# Point mutations in a nanobody against a PAS fold protein

The target was a PAS fold protein from Alphaproteobacteria.

Target sequence: MSLSDLMETLQALPSEAPVVFLTDEGEIGAGYHVTELKLSHVTSIDCGTRIANWSEAALQLLDGANGRHMTVGKLSAILGQSMSRVSGLATVPLKAEFAHGNEGMQLYGIDTPELTGAKVIVRLTQLRAQCKPALEMPANQNLSSCCGVSPQSQCCG

Starting nanobody, numbered sequentially along the chain: EVQLVESGGGLVQPGGSLTLSCAASGFTFSDYIMAWYRQAPGKKRELVAGVSKHGYTIYMDSVKGRFTISRDNAKNSVYLQMNSLRAEDTAVYYCAAKFFNPNFELRMYWGQGTLVTVSS

A model of the two together, with the target as the first chain:
């Protein structure tokens, strides 16, 4: 999901509806803030020694304690202003940055917003580390192929 | 002049189906988010289904799995396929066009509505 995909979905929803973010640990507290939208350019080397380059975006959320949930309209305005001011932000893969209680920030995938009753629910799915070489092999060979790709490979650990 | 003209409403028995159509003119159809709203007597107008410019769809809970919204940009039209109709689906159904200007201000255009009655 990109920021533009998220924006288009939100714009189809009722502007006055509250937006509730959920993680596996529960709701992000009412009165949460969008603190930053970031565009990152990444160069990586994986455990199979392959180099990758990509760009990605992050939506950073600060946990709330009390207050009201942000409306669809307000969130859309924040996202729209950010896209108009940061070139390239709109079309790259989007993740969320968040921690309950604002202690130790984690990375989340963002699910498509859903209208549930009078509320808009946005689920955040915690992201996991992956062994890219193992994922590219047939399923019956993933574990052994990761370890056997190269004598210098450390993806099996 | 912006116009949204709904059609396809009528009387139908519970469990039946109807297709609503909305023909649009007077604006660049592909630039707009299209939606169906409904209003039952004595109730507030509520969103039923919406479709974004690129085909993302949303539905209110009570119609998920029964109603399908679609758009045809070549015909400047949006449709609502309503299956497994229930008495509580009885309402005037309105076509709406939503546009956010460069300042992210919402603009809405409304059709005149088409009546759907679900009754034995």
């Amino acid at each position: 999901m990109s920021l533009s995909d998220l924006m288009e979905t939100l714009q189809a929803l009722p502007s006055e509806a509250p937006v509730v973010f959920l993680t596996d640990e529960g709701e992000i507290g009412a009165g949460y803030h969008v603190t930053e939208l970031k565009l990152s350019h990444v160069t990586s080397i994986d455990c199979g020694t392959r180099i990758a380059n990509w760009s990605e975006a992050a939506l950073q959320l600060l946990d709330g304690a009390n207050g009201r949930h942000m409306t669809v309209g307000k969130l859309s305005a924040i996202l729209g202003q950010s896209m108009s001011r940061v070139s390239g932000l709109a079309t790259v893969p989007l993740k969320a940055e968040f921690a309950h209680g604002n202690e130790g920030m984690q990375l989340y995938g963002i699910d498509t917003p859903e209208l549930t009753g009078a509320k808009v629910i946005v689920r955040l799915t915690q992201l996991r580390a992956q062994c890219k070489p193992a994922l590219e092999m047939p399923a019956n060979q993933n574990l052994s192929s990761c370890c056997g790709v190269s004598p210098q490979s450390q993806c099996c650990g | 002049e912006v116009q949204l003209v709904e059609s396809g409403g009528g009387l139908v028995q519970p469990g039946g189906s109807l297709t609503l159509s909305c023909a649009a003119s007077g604006f660049t159809f592909s630039d707009y988010i299209m939606a169906w709203y409904r209003q039952a007597p004595g109730k507030k107008r509520e969103l039923v289904a919406g479709v974004s410019k690129h085909g993302y769809t949303i539905y209110m809970d009570s119609v998920k799995g029964r109603f399908t919204i679609s758009r045809d940009n070549a015909k400047n039209s949006v449709y609502l396929q309503m299956n497994s109709l229930r008495a509580e689906d009885t309402a005037v159904y309105y076509c709406a066009a939503k546009f956010f200007n460069p300042n992210f201000e919402l603009r809405m255009y409304w059709g005149q509505g088409t009546l759907v009655t679900v009754s034995s």

All structures and outcomes below were predicted by computation, and none was confirmed experimentally.

## Y to R at position 59

The first candidate changed Y to R at position 59 in the binder's CDR2, where the tyrosine only grazed target L115. Relative to the starting design, the initial baseline, predicted affinity was lowered. The candidate could not be placed reliably on the target, and so marginal a contact did not explain the loss.

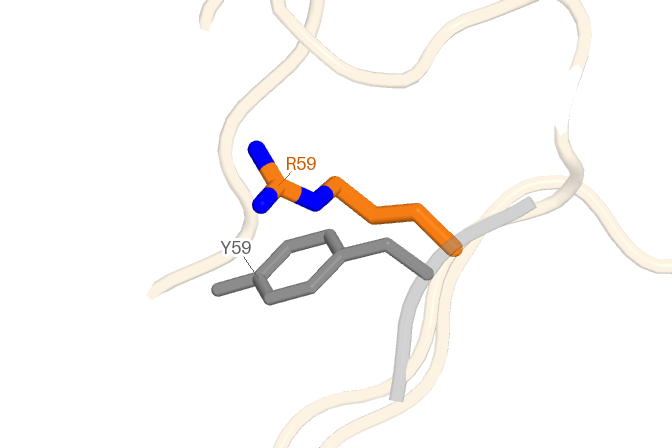
Y to R at position 59, with the old side chain gray and the new one orange; target residues, blue in close-ups, are too distant to appear here. These views use one predicted model apiece and draw its polar contacts as dashes; some don't hold up in repeat predictions, and the text doesn't count them.

## F to V at position 104

Binder F104, in CDR3, lay against target M7 and G80. The candidate with F to V at this position was predicted to bind far worse. No dependable complex emerged; valine may have been too short to cover the helical surface that the ring had reached.

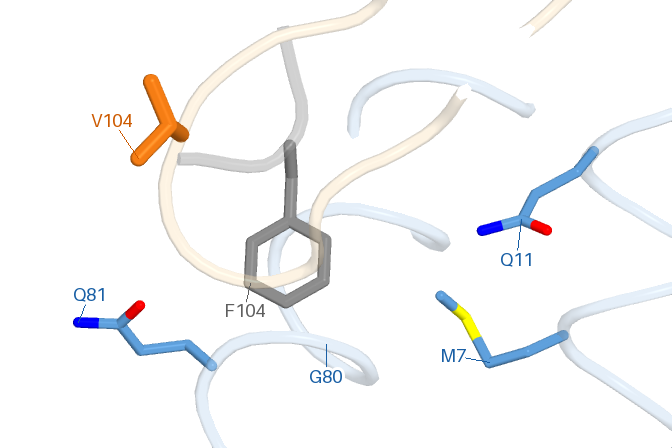
F to V at position 104, with target M7, Q11, G80 and Q81.

## I to L at position 58

The binder was altered by I to L at position 58, a CDR2 site resting on target A12 and L13. Its modelled grip was loosened, and its placement became uncertain. Because the two side chains are equal in size, the loss suggested that branching mattered here.

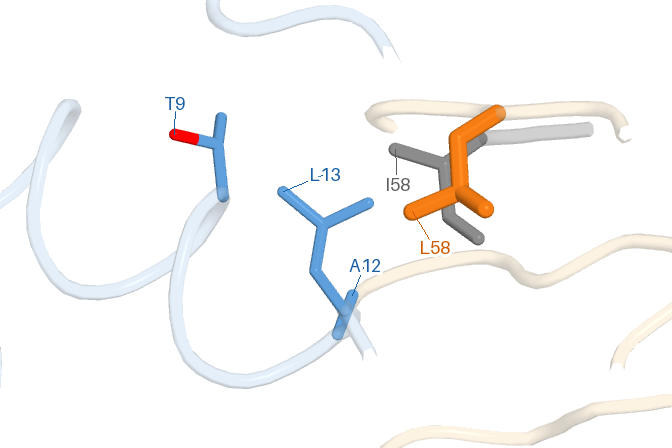
I to L at position 58, with target T9, A12 and L13.

## H to Y at position 54

H to Y at position 54 replaced a CDR2 histidine that both touched and hydrogen-bonded to target E8. In predicted binding, the baseline held a large advantage. The new contacts could not be established, but the larger ring may have disrupted the hydrogen bond to the glutamate.

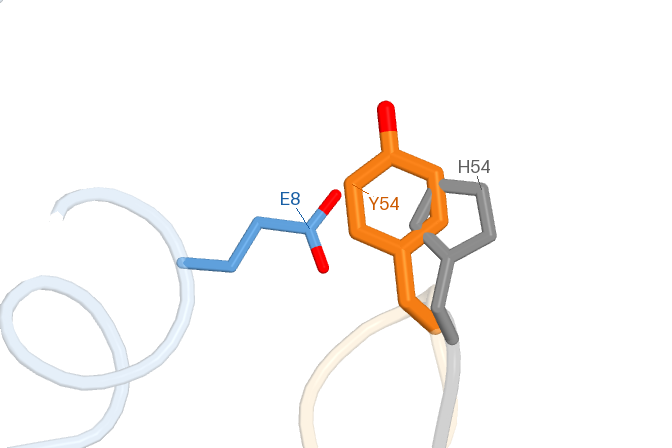
H to Y at position 54, overlaid on the baseline pose, with target E8.

## F to Y at position 100

F to Y at position 100 added a hydroxyl to a CDR3 ring that leaned on target Q11. According to the prediction, the mutation made the binder better at holding the target, and this candidate became the baseline. Y100 kept the Q11 contact, while binder Y56 gained packing against target E8. The hydroxyl may have suited the polar surroundings, although no new hydrogen bond accounted for the gain.

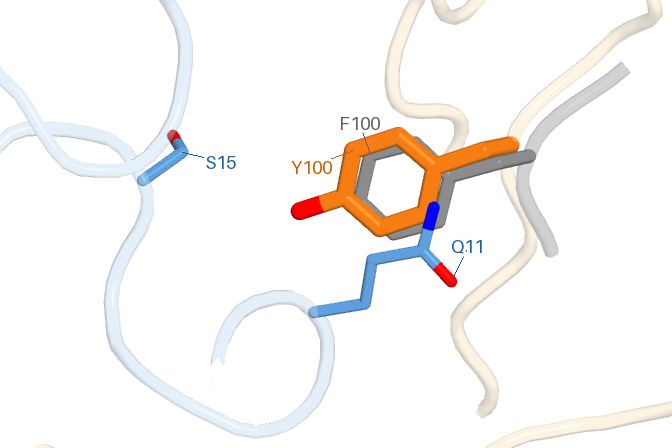
F to Y at position 100, with target Q11 and S15.

## I to F at position 58

I to F at position 58 put a ring where isoleucine had met target A12 and L13. This binder was computed to underperform the baseline. F58 touched the same residues, and binder Y56 additionally reached target T9, so the contacts alone did not explain the decline. The ring possibly fitted less comfortably against the end of the target helix.

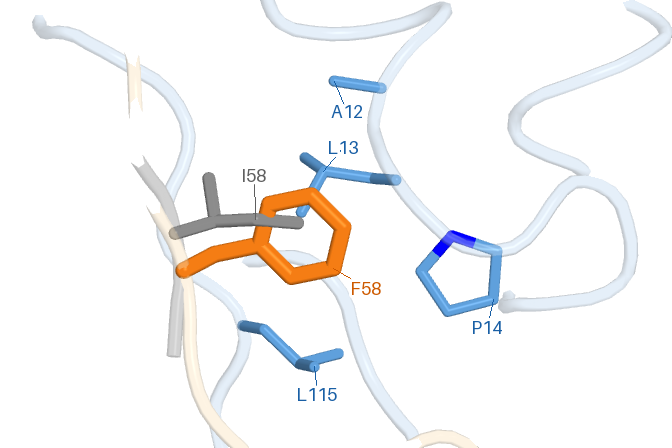
I to F at position 58, with target A12, L13, P14 and L115.

## Y to I at position 56

The next candidate carried Y to I at position 56 in CDR2, where the baseline's tyrosine lay against target E8. Predicted affinity was raised, and the mutation joined Y100 in the baseline. I56 preserved the E8 contact, suggesting that a smaller aliphatic side chain sufficed beside this helix, though the reason it did better was unclear.

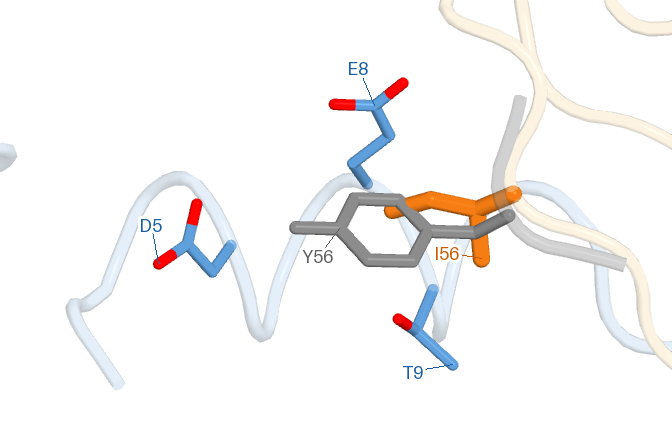
Y to I at position 56, with target D5, E8 and T9.

## Y to V at position 100

Y to V at position 100 removed the ring that rested on target Q11. This candidate was expected to bind far worse than the baseline. V100 still touched Q11, but binder F104 lost its contact with target Q81, so the ring at 100 may also have helped to position the rest of CDR3.

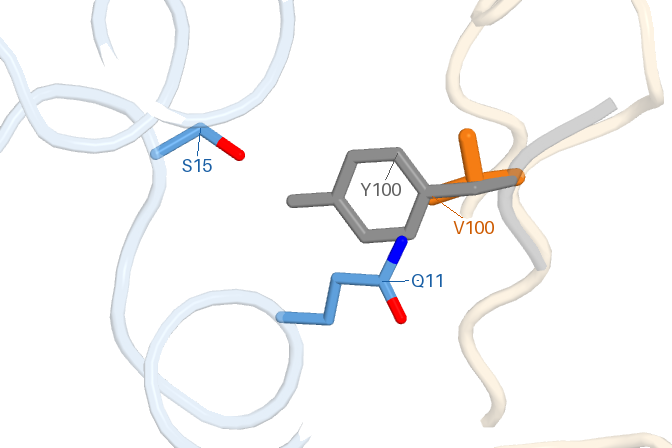
Y to V at position 100, with target Q11 and S15.

## I to Y at position 58

The binder was altered by I to Y at position 58, its point of contact with target A12 and L13. Its predicted grip was greatly loosened. No trustworthy binding geometry was obtained; a bulky ring with a polar tip probably suited this close, nonpolar contact poorly.

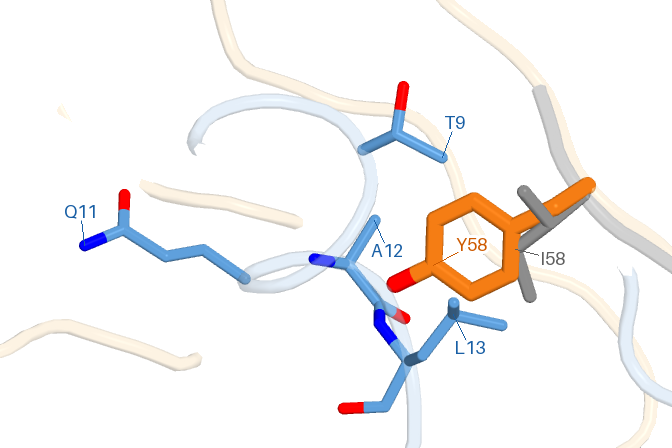
I to Y at position 58, overlaid on the baseline pose, with target T9, Q11, A12 and L13.

## K to T at position 98

K to T at position 98 replaced a CDR3 lysine that hydrogen-bonded to the backbone of target Q11 and L13. The computed binding comparison strongly favored the baseline, and the candidate's position was unresolved. Lysine can donate hydrogen bonds to carbonyls exposed where a helix ends, and threonine presumably could not reach them.

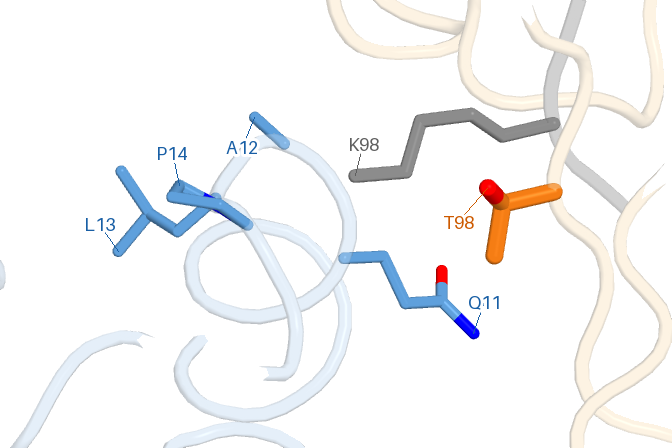
K to T at position 98, with target Q11, A12, L13 and P14.

## I to V at position 58

I to V at position 58 trimmed one carbon from the side chain facing target A12 and L13. In the prediction, this made the binder better at holding the target, and V58 was carried forward with I56 and Y100. Valine kept both contacts. Elsewhere, binder L47 gained packing against target L13, binder I56 reached target T9, and framework residue K64 formed a salt bridge with target E114. A shorter side chain that retained isoleucine's β-branching may have let the neighboring surfaces settle together.

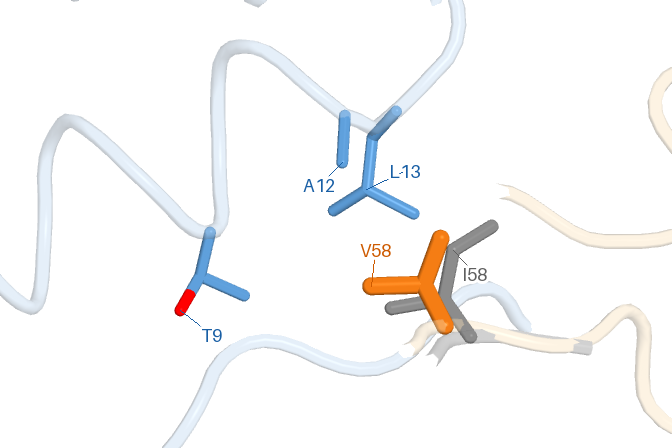
I to V at position 58, with target T9, A12 and L13.

## Y to L at position 100

Y to L at position 100 exchanged the ring on target Q11 for a branched aliphatic group. This binder was predicted to fall far short of the baseline, and it adopted no well-defined pose. Together with the valine result at this site, that suggested a need for a flat aromatic face, beyond hydrophobicity alone.

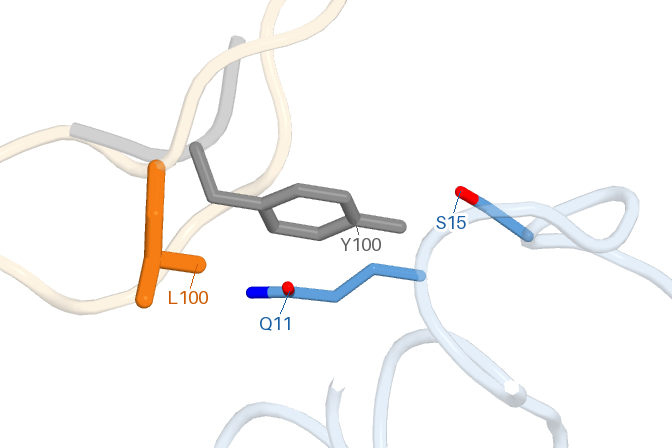
Y to L at position 100, with target Q11 and S15.

## H to Y at position 54, alongside I56, V58 and Y100

H to Y at position 54 was tested again, now where the histidine packed against target E8 and made both side-chain and backbone hydrogen bonds with it. Predicted affinity was lowered relative to the baseline. Y54 retained the packing and the backbone bond, and binder F104 gained contact with target M7. The side-chain bond disappeared, however, which plausibly explained why tyrosine lost in both backgrounds.

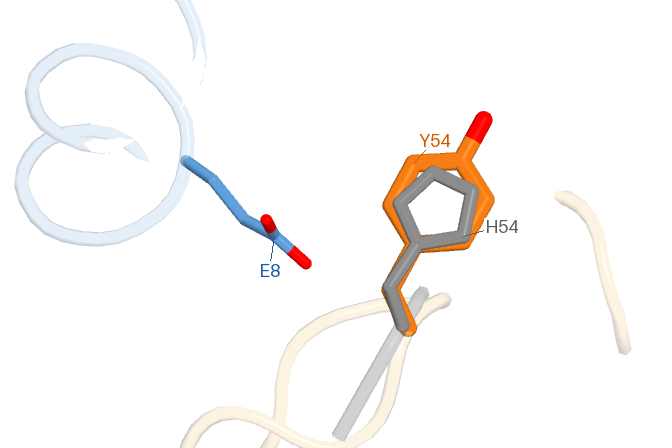
H to Y at position 54, with target E8.

## S to K at position 52

Binder S52, in CDR2, sat against target E8 and hydrogen-bonded to it. The candidate with S to K at this position was predicted to bind far worse. Its interface could not be modelled with confidence. Although lysine complements glutamate in charge, there was probably no room for so long a side chain.

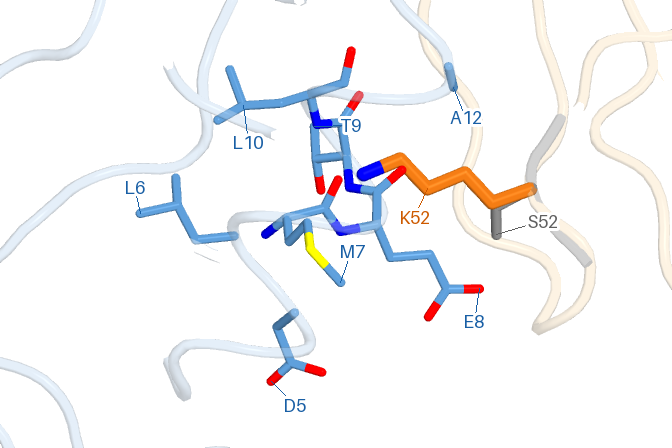
S to K at position 52, overlaid on the baseline pose, with target residues including D5, E8, T9 and A12.

## V to W at position 58

The binder was altered by V to W at position 58, where valine nestled against target A12 and L13. Its computed grip was much weakened, and no credible arrangement was found. Crowding was the likely cause, consistent with the losses for phenylalanine and tyrosine here.

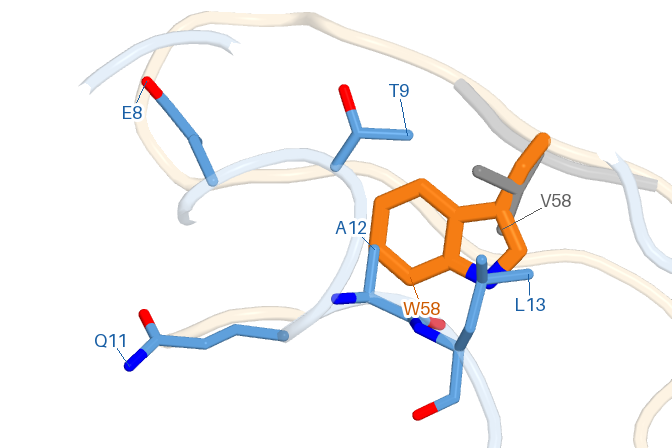
V to W at position 58, overlaid on the baseline pose, with target E8, T9, Q11, A12 and L13.

## F to Y at position 104

F to Y at position 104 modified a ring that now lay across target A77, G80 and Q81. In predicted binding, the comparison was roughly a tie, and the baseline kept F104. Y104 maintained those contacts, touched target M7 and hydrogen-bonded to the G80 backbone. The new bond may only have repaid the cost of removing water from the hydroxyl.

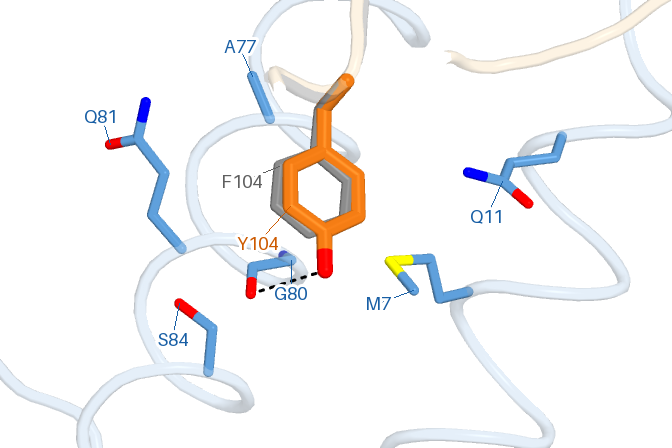
F to Y at position 104, with target M7, Q11, A77, G80, Q81 and S84.

## G to Y at position 50

G to Y at position 50 introduced a large side chain at a CDR2 glycine that just brushed target A12. According to the prediction, it made the binder far worse at holding the target. No reliable pose resulted; the glycine had probably left space that the target needed in order to approach.

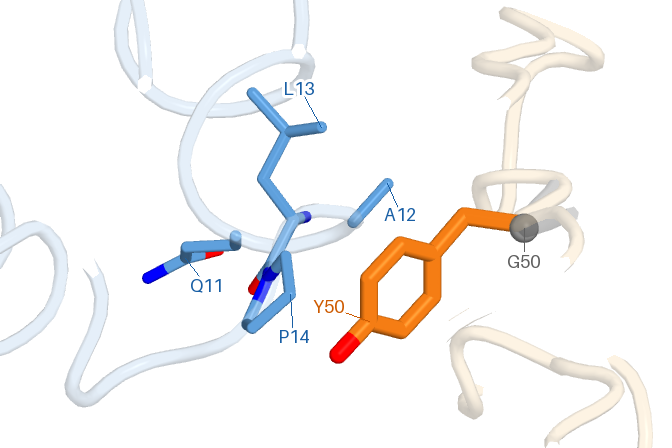
G to Y at position 50, overlaid on the baseline pose, with target Q11, A12, L13 and P14.

## The design with I56, V58 and Y100

The best design combined F to Y at position 100, Y to I at position 56 and I to V at position 58. It was predicted to bind far better than the start, with a confidently modelled interface.

Final sequence: EVQLVESGGGLVQPGGSLTLSCAASGFTFSDYIMAWYRQAPGKKRELVAGVSKHGITVYMDSVKGRFTISRDNAKNSVYLQMNSLRAEDTAVYYCAAKFYNPNFELRMYWGQGTLVTVSS

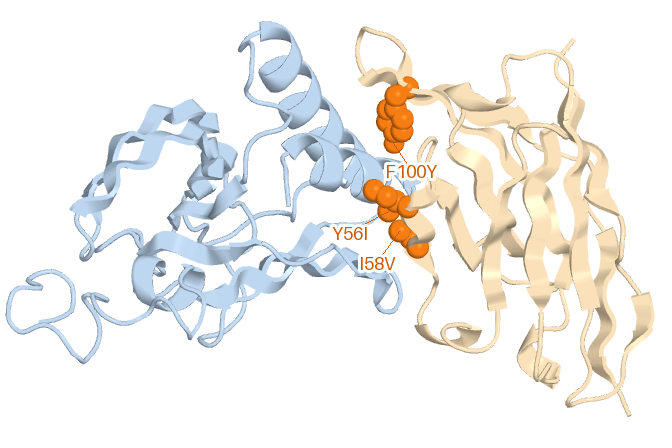
The whole final complex, with the target pale blue, the binder pale orange and the side chains of I56, V58 and Y100 as orange spheres.

The predictions favored a binder that fitted closely around target residues E8 to P14, where a helix ran into a loop. In CDR2, this meant S52 and H54 hydrogen-bonding to target E8, aliphatic I56 against E8 and T9, and small, β-branched V58 on A12 and L13. In CDR3, it meant the long K98 reaching the target backbone, an aromatic residue at 100 on Q11, preferably tyrosine, and either phenylalanine or tyrosine at 104 over the helix bearing G80. Binder I33 and L47 added packing and K64 a salt bridge, although none of these was varied.

The predictions disfavored bulky replacements at binder positions 50 and 52, leucine or aromatic rings at 58, tyrosine at 54, arginine at 59, the shorter threonine at 98, and the aliphatic substitutes tried at 100 and 104. Overall, they favored compact side chains where CDR2 met the helix, and long or aromatic ones where CDR3 reached out to the target.